Editing a nanobody against a thioesterase-like protein

Our target is a fluoroacetyl-CoA-specific thioesterase-like domain-containing protein.

The target sequence: MSRLRPGLVGEVEAEVTEGMLAPGGRRVLSTPSMIGLMEGASTRAVDHLLPEGWLTVGYLVNVRHLAAAPLGSRVRARAELIEADGRRLVFRVEAWQGDKKLGEGIHERRIVELRRFLERAGGQ

The starting nanobody, numbered sequentially along its chain: EVQLVESGGGQVETGGSLRLSCQASGSTFVIQLMAWFRQRPGKEREFVATIILSKPTRTYGSSVKGRFTISRDNAKSTVYLQMNSLKPEDTAVYYCYALYGRAGSWGQGTQVTVSS

Predicted complex (target, then binder):
């Protein structure tokens, strides 16, 4: 059961807060924050299934931001693993406010060993 | 964006103890791990300790294993570094790090000075 298979799903729900807003005074969820929720959903789909000492890190984000979600609204991100090829993981990602799709696209993550990752984070 | 605030640094005599804290705030990102690094005078930043937040995995650098303990507050995004049996070579700026997504955030650092 340690192998990842397409169909795994992760979700994140959040309220849009002031720190998540787009620039320019529109008071709506920013594209970077929507992407952050999608990445969080992706980690929730798979990271708990990895062997001890392993985790995933983001590699590629290719998404469209389709609609605004105002400050204070409840939004959710959903990630579904659609491909697992060695250490390469590909997710279909979506973000929603109720029935309104806020964004969608593809997110890739790489499975990495914790020891090597920490060495690079600290020593580069 | 995740903001990290370290506290608990200071001056202590050899053999003493200090407890560092790092509080993460300001974001709804899923934090995958939190860690402590340090930069000793004239040296490169080095790994000290880490804890994975999704599972109870803790890892320590060889120079601090057995003397330092990383722990977390389950109710908050806060981690602690209990530093016991401190030595002059532990003198450094200690940095908190949090990983979320592709990159992470660093704190501003807190000075720990261990006198002879």
């Amino acid at each position: 059961m340690s192998r990842l298979r397409p169909g795994l799903v992760g979700e994140v729900e959040a309220e849009v807060t002031e720190g998540m807003l787009a620039p320019g005074g529109r008071r709506v969820l920013s594209t970077p924050s929507m992407i952050g929720l999608m990445e969080g959903a992706s980690t929730r789909a798979v990271d708990h299934l990895l062997p001890e000492g392993w985790l995933t890190v983001g590699y590629l984000v290719n998404v469209r931001h389709l609609a605004a979600a105002p400050l204070g609204s409840r939004v959710r991100a959903r990630a579904e693993l659609i491909e697992a090829d060695g250490r390469r993981l590909v997710f279909r990602v979506e973000a929603w406010q109720g029935d309104k799709k806020l964004g969608e696209g593809i997110h890739e993550r790489r499975i990495v060993e914790l020891r090597r990752f920490l060495e690079r984070a600290g020593g580069q | 964006e995740v903001q990290l605030v370290e506290s608990g640094g200071g001056q202590v005599e050899t053999g003493g103890s200090l407890r560092l804290s790092c509080q993460a705030s300001g974001s709804t990102f899923v934090i995958q791990l939190m860690a402590w690094f340090r930069q000793r005078p004239g040296k490169e930043r080095e790994f000290v300790a880490t804890i994975i937040l999704s599972k109870p995995t803790r890892t320590y650098g060889s120079s601090v294993k057995g003397r330092f303990t990383i722990s977390r507050d389950n109710a908050k995004s806060t981690v602690y570094l209990q530093m016991n049996s401190l030595k002059p070579e532990d003198t450094a700026v200690y940095y908190c790090y949090a990983l979320y997504g592709r990159a992470g955030s660093w704190g501003q650092g807190t000075q720990v000075t261990v006198s002879s």

Every structure and outcome here is computed, and none has been confirmed by experiment.

We begin with p.Gln32Gly/p.Arg102Ile, whose predicted binding is weaker than that of the starting design. In the binder's CDR1, Gln32 lies against target Thr43 and hydrogen bonds to Asp47 and the Thr56 backbone, while its CDR3 Arg102 rests on target Gly58. The variant cannot be placed reliably. Glycine has no side chain to make those bonds, though either edit could be responsible.

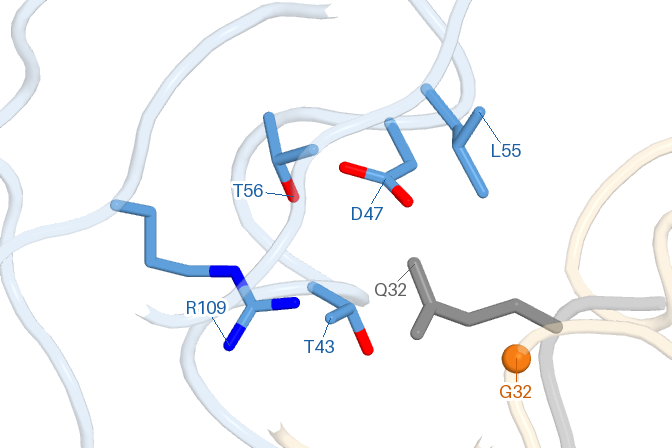
The p.Gln32Gly site near target Thr43, Asp47 and Thr56, with the old side chain in gray, the new in orange and target residues in blue. Here and below, any dashes link polar atoms that lie close in one sampled model; the text follows the consensus of the predictions, so the two can differ.

The binder with p.Thr50Tyr/p.Tyr97Pro is predicted to fall far short of the working design, still our starting sequence. Its Thr50 and Tyr97 originally meet target Leu118 and Phe117, neighbors on a helix. No dependable pose emerges; tyrosine may crowd the first site, or proline may distort the base of CDR3.

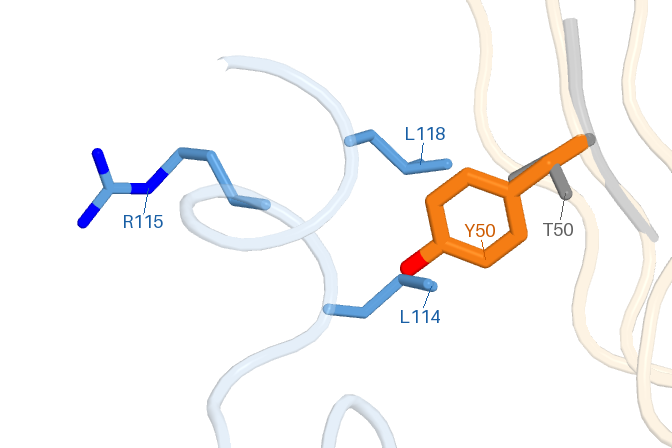
The p.Thr50Tyr edit, laid onto the earlier pose, beside target Leu114 and Leu118.

Introducing p.Thr50Met/p.Arg102Gln severely compromises the modelled affinity. It alters the contacts with target Leu118 and Gly58, and again the placement is uncertain. Both larger replacements for binder Thr50 have fared badly, which may mean space is limited there, but neither came alone.

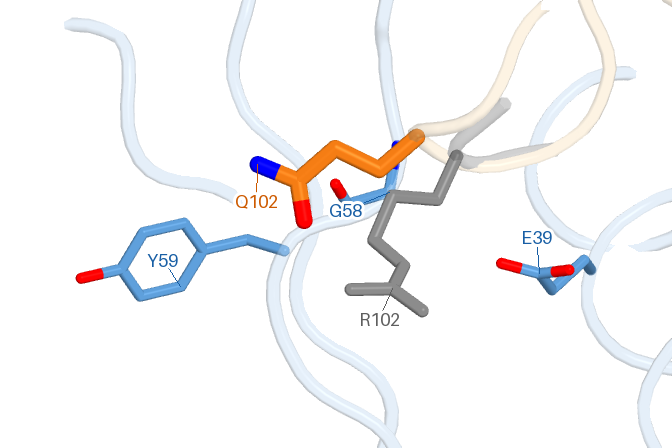
The p.Arg102Gln edit near target Glu39 and Gly58.

With p.Thr28Gln/p.Phe29Ser, predicted engagement likely remains steady. Binder Thr28 only grazes the target, while Phe29 covers target Gly36, and neither replacement keeps a consistent contact. Binder Thr57 gains a hydrogen bond to target Glu52. This stretch of CDR1 seems forgiving, but a tie leaves the working design in place.

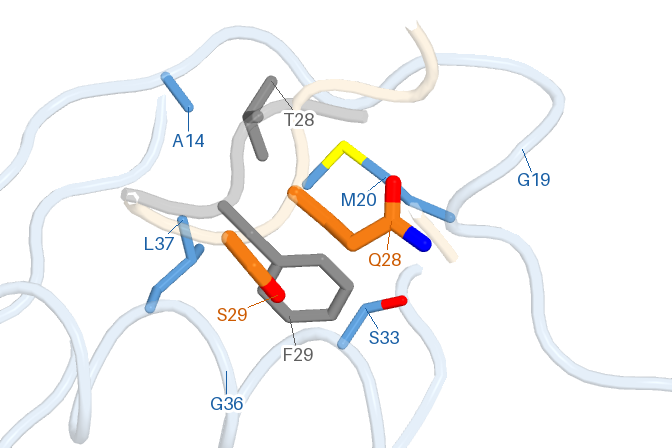
The p.Thr28Gln/p.Phe29Ser edits near target Met20, Gly36 and Leu37.

With p.Leu33Ile/p.Tyr97Phe, the binder is expected to bind much less tightly. Its Leu33 had brushed target Leu55, Leu114 and Leu118, and its Tyr97 had met Phe117. One edit moves a branch and the other removes a hydroxyl, yet no convincing pose remains to tell us which matters.

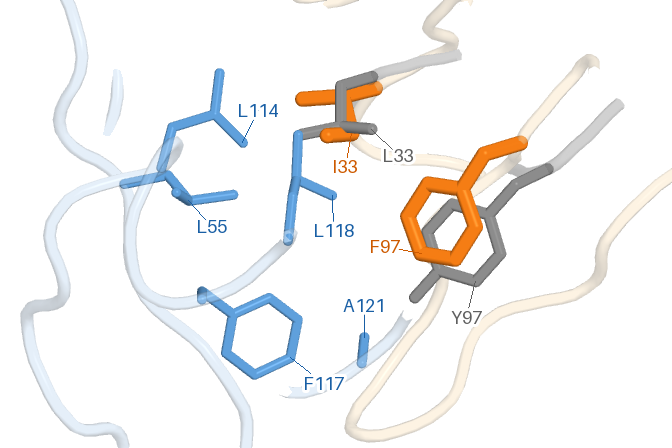
The p.Leu33Ile/p.Tyr97Phe edits near target Leu55, Leu114 and Phe117.

Next comes p.Leu99Phe/p.Arg102Ser, whose predicted binding is far stronger than the working design's. Where binder Leu99 reached only target Phe117, phenylalanine also reaches Leu55 and Val57, bridging helix and strand. Binder Ser102 stays against target Gly58 and adds side-chain and backbone hydrogen bonds to Glu39. A broad ring plausibly suits the hydrophobic patch, and a small hydroxyl the carboxylate. We cannot divide the credit, and both edits enter the working design.

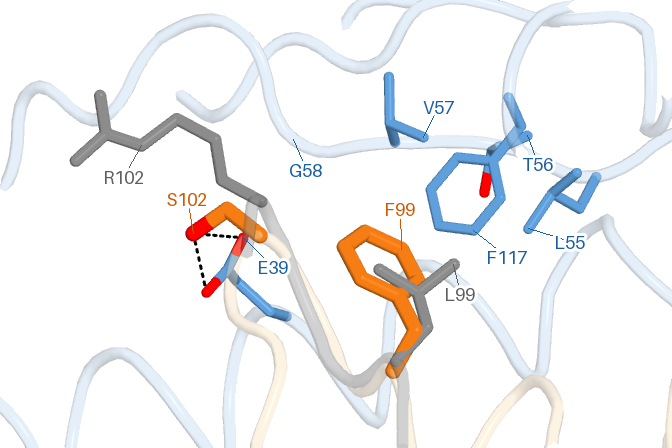
The p.Leu99Phe/p.Arg102Ser edits with target Glu39, Leu55, Val57, Gly58 and Phe117.

The binder with p.Val30Ile/p.Leu53Ser is predicted to match this new working design. Its Ile30 keeps valine's contacts with target Gly40 and Arg44 and extends to Val12. Binder position 53 makes no lasting contact either way. The extra reach brings no evident benefit, and neither edit stays.

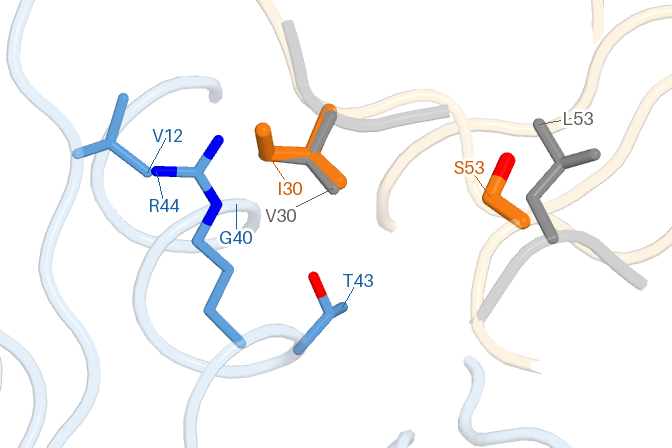
The p.Val30Ile/p.Leu53Ser edits, with target Val12, Gly40 and Arg44.

Introducing p.Phe29Asn/p.Ile52Met conserves the computed affinity. Binder position 29 trades packing on target Ser33, Gly36 and Leu37 for hydrogen bonds with the Glu13 backbone and Arg44. In CDR2, Met52 keeps target Leu114 and exchanges Gly53 for Leu55. These look like even trades, and the working design stands.

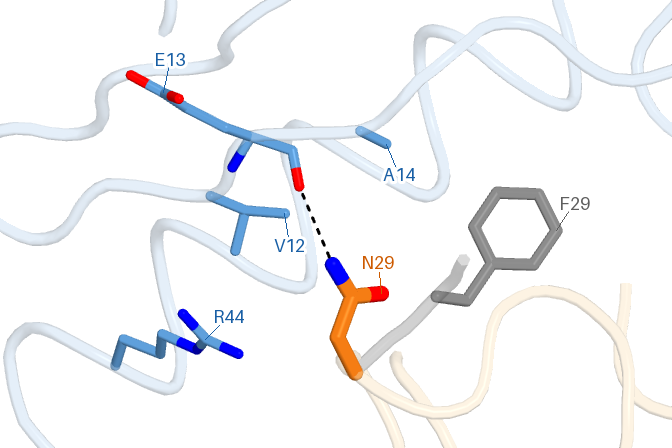
The p.Phe29Asn edit near target Glu13 and Arg44, with the old binder laid onto the new pose.

Combine these as p.Phe29Asn/p.Val30Ile/p.Ile52Met, and modelled engagement again likely holds steady. The binder's Asn29 repeats its hydrogen bonds, Ile30 touches target Val12, Gly36 and Gly40, and Met52 meets only Leu114. Pooling tolerated edits yields nothing to keep.

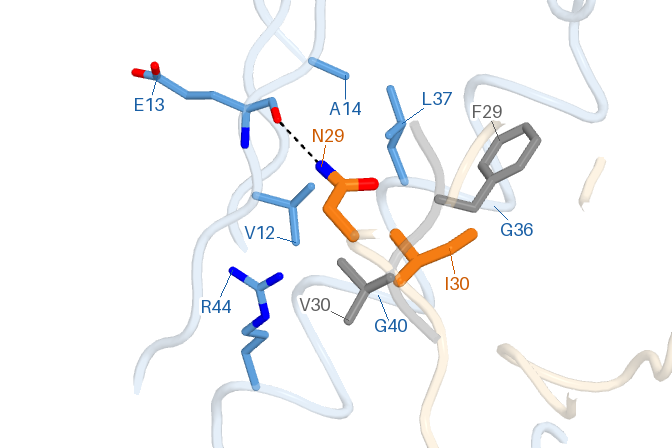
The p.Phe29Asn/p.Val30Ile edits near target Val12, Glu13 and Gly40, with the old binder laid onto the new pose.

With p.Ser54Asn/p.Phe99Pro, we expect much looser binding. The binder's Asn54 loses serine's contact with target Asp47, and its Pro99 retains Phe117 but lets go of Leu55 and Val57. The whole pose shifts. Proline probably cannot span the hydrophobic patch, though the CDR2 edit may contribute.

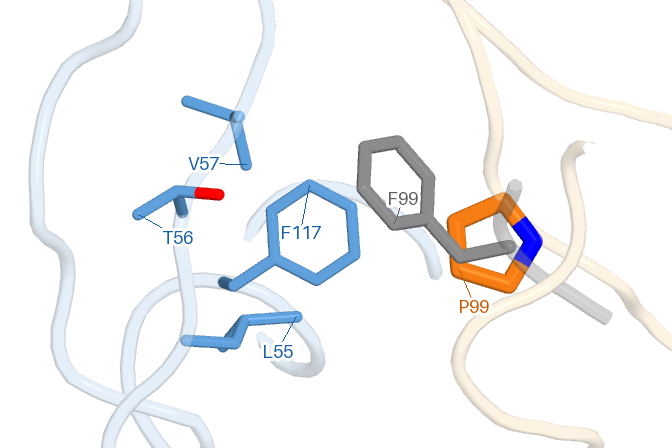
The p.Phe99Pro edit with target Leu55, Val57 and Phe117.

For p.Leu33Val/p.Phe99Met/p.Gly101Ala, predicted binding is far weaker than the working design's. Binder residue 33 moves from target Phe117 to Leu114, and Met99 misses Val57. Now consider binder Gly101, whose backbone hydrogen bonds to the target's Gly58 backbone and to Arg109. Alanine loses both bonds and sits against target Glu39, suggesting that even a methyl group disturbs this close approach.

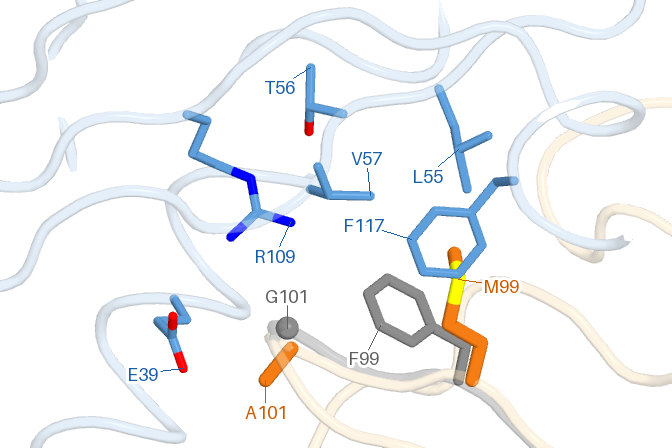
The p.Phe99Met/p.Gly101Ala edits with target Glu39, Val57, Arg109 and Phe117.

The binder with p.Thr28Ile/p.Thr59Leu/p.Gly101Met is predicted to underperform the working design by a wide margin. Its Ile28 keeps target Met20, and Leu59 turns a glancing contact with target Leu114 into packing. Binder Met101 touches target Gly36, but glycine's two hydrogen bonds vanish, as does the bond from the binder's Ser102 backbone to target Glu39. Added packing apparently cannot repay those losses.

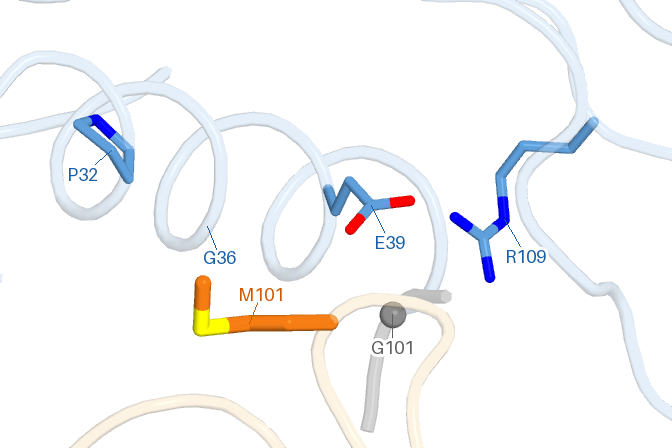
The p.Gly101Met edit near target Gly36, Glu39 and Arg109.

Introducing p.Val30Ile/p.Ile52Met leaves the predicted affinity about the same. Binder residue 30 swaps target Arg44 for Val12, and binder residue 52 keeps Leu114 while releasing Gly53. Both sites seem to accept a similar hydrophobic side chain, and we move on without either edit.

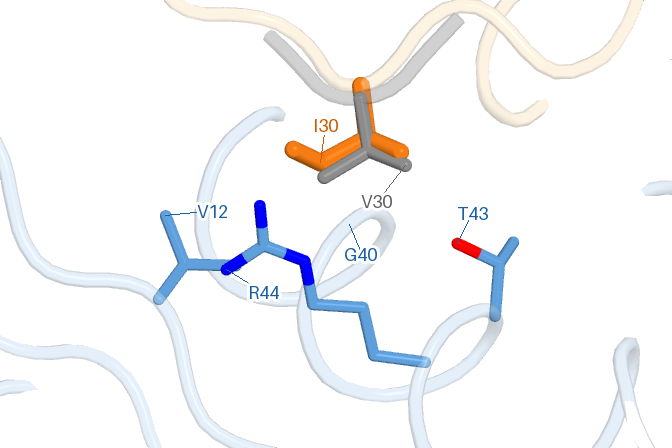
The p.Val30Ile edit with target Val12, Gly40 and Arg44.

With p.Phe29Leu/p.Gly101Ser/p.Ser102Trp, modelled engagement likely fades sharply. The binder's Leu29 merely skims target Leu37. Its Ser101 and Trp102 both hydrogen bond to target Glu39, and the tryptophan also spreads over Gly58, Val61 and His107. Yet the backbone bonds from both positions are gone. Since binder position 29 has tolerated other changes, the CDR3 edits are the likelier cause.

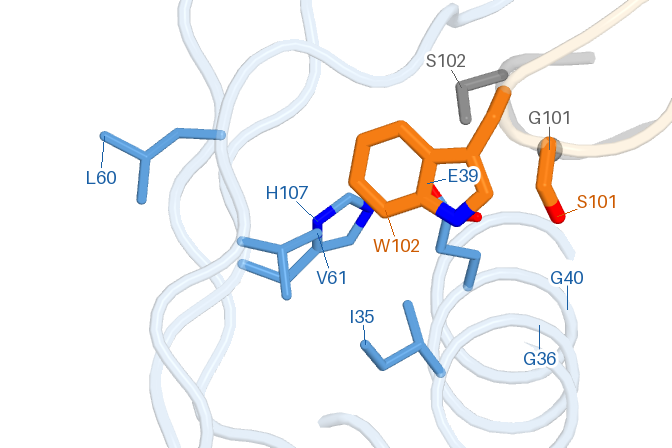
The p.Gly101Ser/p.Ser102Trp edits near target Glu39, Val61 and His107.

With p.Thr28Phe/p.Gln32His/p.Tyr97Trp, the binder is expected to hold far less tightly. Its residue 28 moves from target Met20 to Pro32, and Trp97 adds Leu118 to tyrosine's contacts with Phe117 and Ala121. Binder His32 lies against target Thr43 and Leu55 but lacks glutamine's hydrogen bonds to Asp47, Arg109 and Thr56. A flexible amide, able to donate and accept, probably serves that polar cluster better.

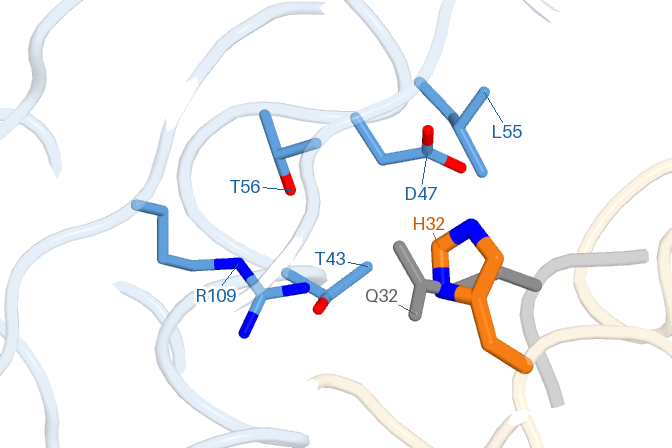
The p.Gln32His edit with target Thr43, Asp47, Thr56 and Arg109.

Turning to p.Ser54Leu/p.Tyr97Ser, we find predicted binding far weaker than the working design's. Binder residue 54 leaves target Asp47 for Thr43 and Arg44, the binder's Ser97 no longer reaches target Phe117 or Ala121, and the pose moves. Removing the ring or enlarging the small CDR2 residue could each unseat the nanobody.

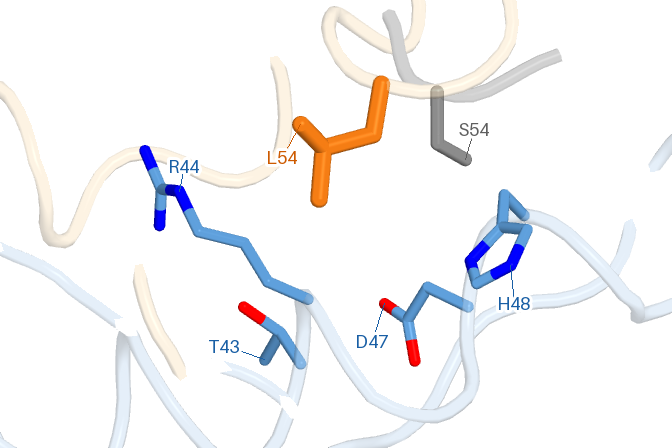
The p.Ser54Leu edit near target Thr43, Arg44 and Asp47.

The binder with p.Ile52Met/p.Thr59Gly/p.Gly104Ser is predicted to outbind the working design, and all three edits are carried forward. Its Met52 exchanges target Gly53 for Leu55 and keeps Leu114. Its Gly59 gives up a faint touch on target Leu114, and position 104 has no stable contact before or after. Binder Lys55 also ceases to sit near the like charge of target Arg3. These changes do not really explain the gain, since both Met52 and that charge relief have appeared in ties.

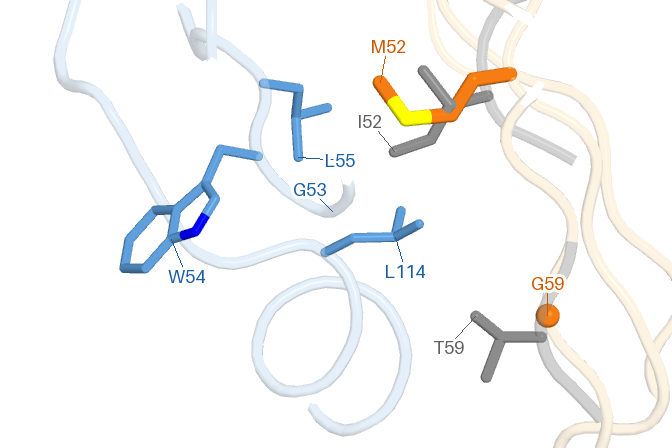
The p.Ile52Met/p.Thr59Gly edits near target Gly53, Leu55 and Leu114.

Introducing p.Gly101Asp/p.Ser102Val greatly compromises the computed affinity. Binder Asp101 forfeits glycine's backbone bonds and puts a negative charge beside target Glu39, while binder Val102 loses serine's bonds to that glutamate. Repulsion may add to the damage, but uncharged replacements for the glycine lost the same backbone bonds.

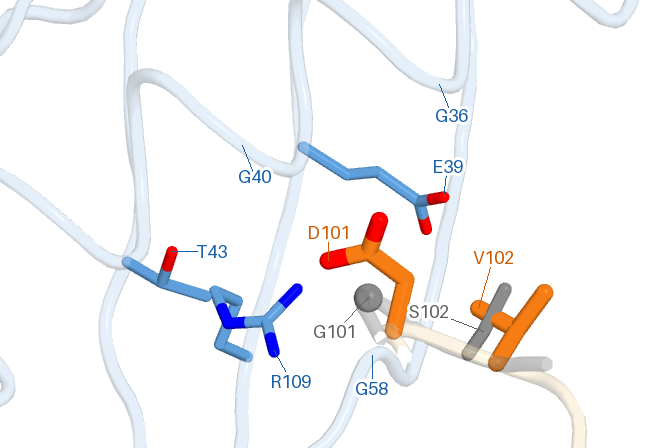
The p.Gly101Asp/p.Ser102Val edits with target Glu39, Gly58 and Arg109.

With p.Phe29Asn/p.Val30Ile, predicted engagement likely remains level. The binder's Asn29 again replaces packing with hydrogen bonds to target Glu13 and Arg44, and its Ile30 meets target Val12 and Gly40. The exchange seems even here too, and neither edit is adopted.

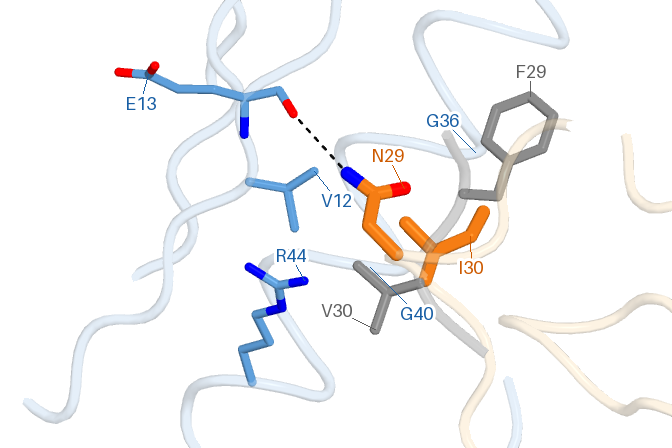
The p.Phe29Asn/p.Val30Ile edits near target Val12, Glu13 and Arg44, with the old binder laid onto the new pose.

Our best design overall therefore carries p.Ile52Met/p.Thr59Gly/p.Leu99Phe/p.Arg102Ser/p.Gly104Ser, the product of two steps. It has a confidently modelled interface and is predicted to bind far better than the start.

Its sequence: EVQLVESGGGQVETGGSLRLSCQASGSTFVIQLMAWFRQRPGKEREFVATIMLSKPTRGYGSSVKGRFTISRDNAKSTVYLQMNSLKPEDTAVYYCYAFYGSASSWGQGTQVTVSS

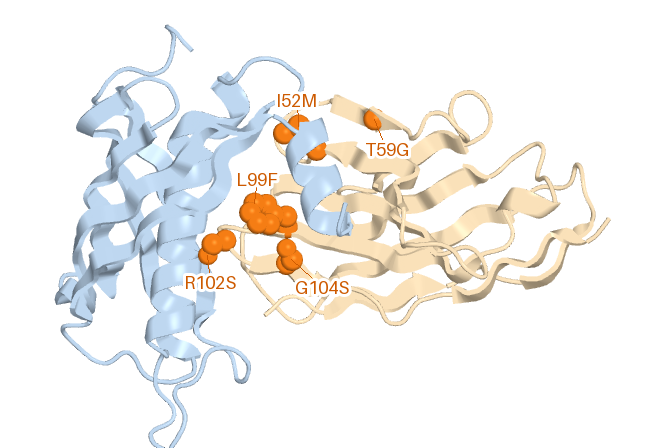
The final complex, with the target in pale blue, the binder in pale orange and side chains that differ from the start as orange spheres.

So what does this target want? Because edits always came in groups, each preference is an inference. The predictions favor hydrophobic cover for the target helix bearing Leu114, Phe117 and Leu118. Binder Phe99 links that helix to target Leu55 and Val57, supported by the binder's Leu33, Tyr97, a compact Thr50, and isoleucine or methionine at 52. Framework residues Phe37 and Phe47, never edited, extend the cover.

They also favor precise polar contacts: glycine at binder 101 to bond with target Gly58 and Arg109, serine at 102 for target Glu39, and glutamine at 32 for target Asp47, Thr56 and Arg109. A small serine at binder 54 appears to suit target Asp47, while binder positions 29 and 30 allow some variety.

The predictions argue against any side chain at binder 101, especially an acid, against enlarging 50 or 54, and against replacing Tyr97 or Phe99. Above all, they discourage buying extra packing at the cost of the hydrogen bonds made by binder residues 32, 101 and 102.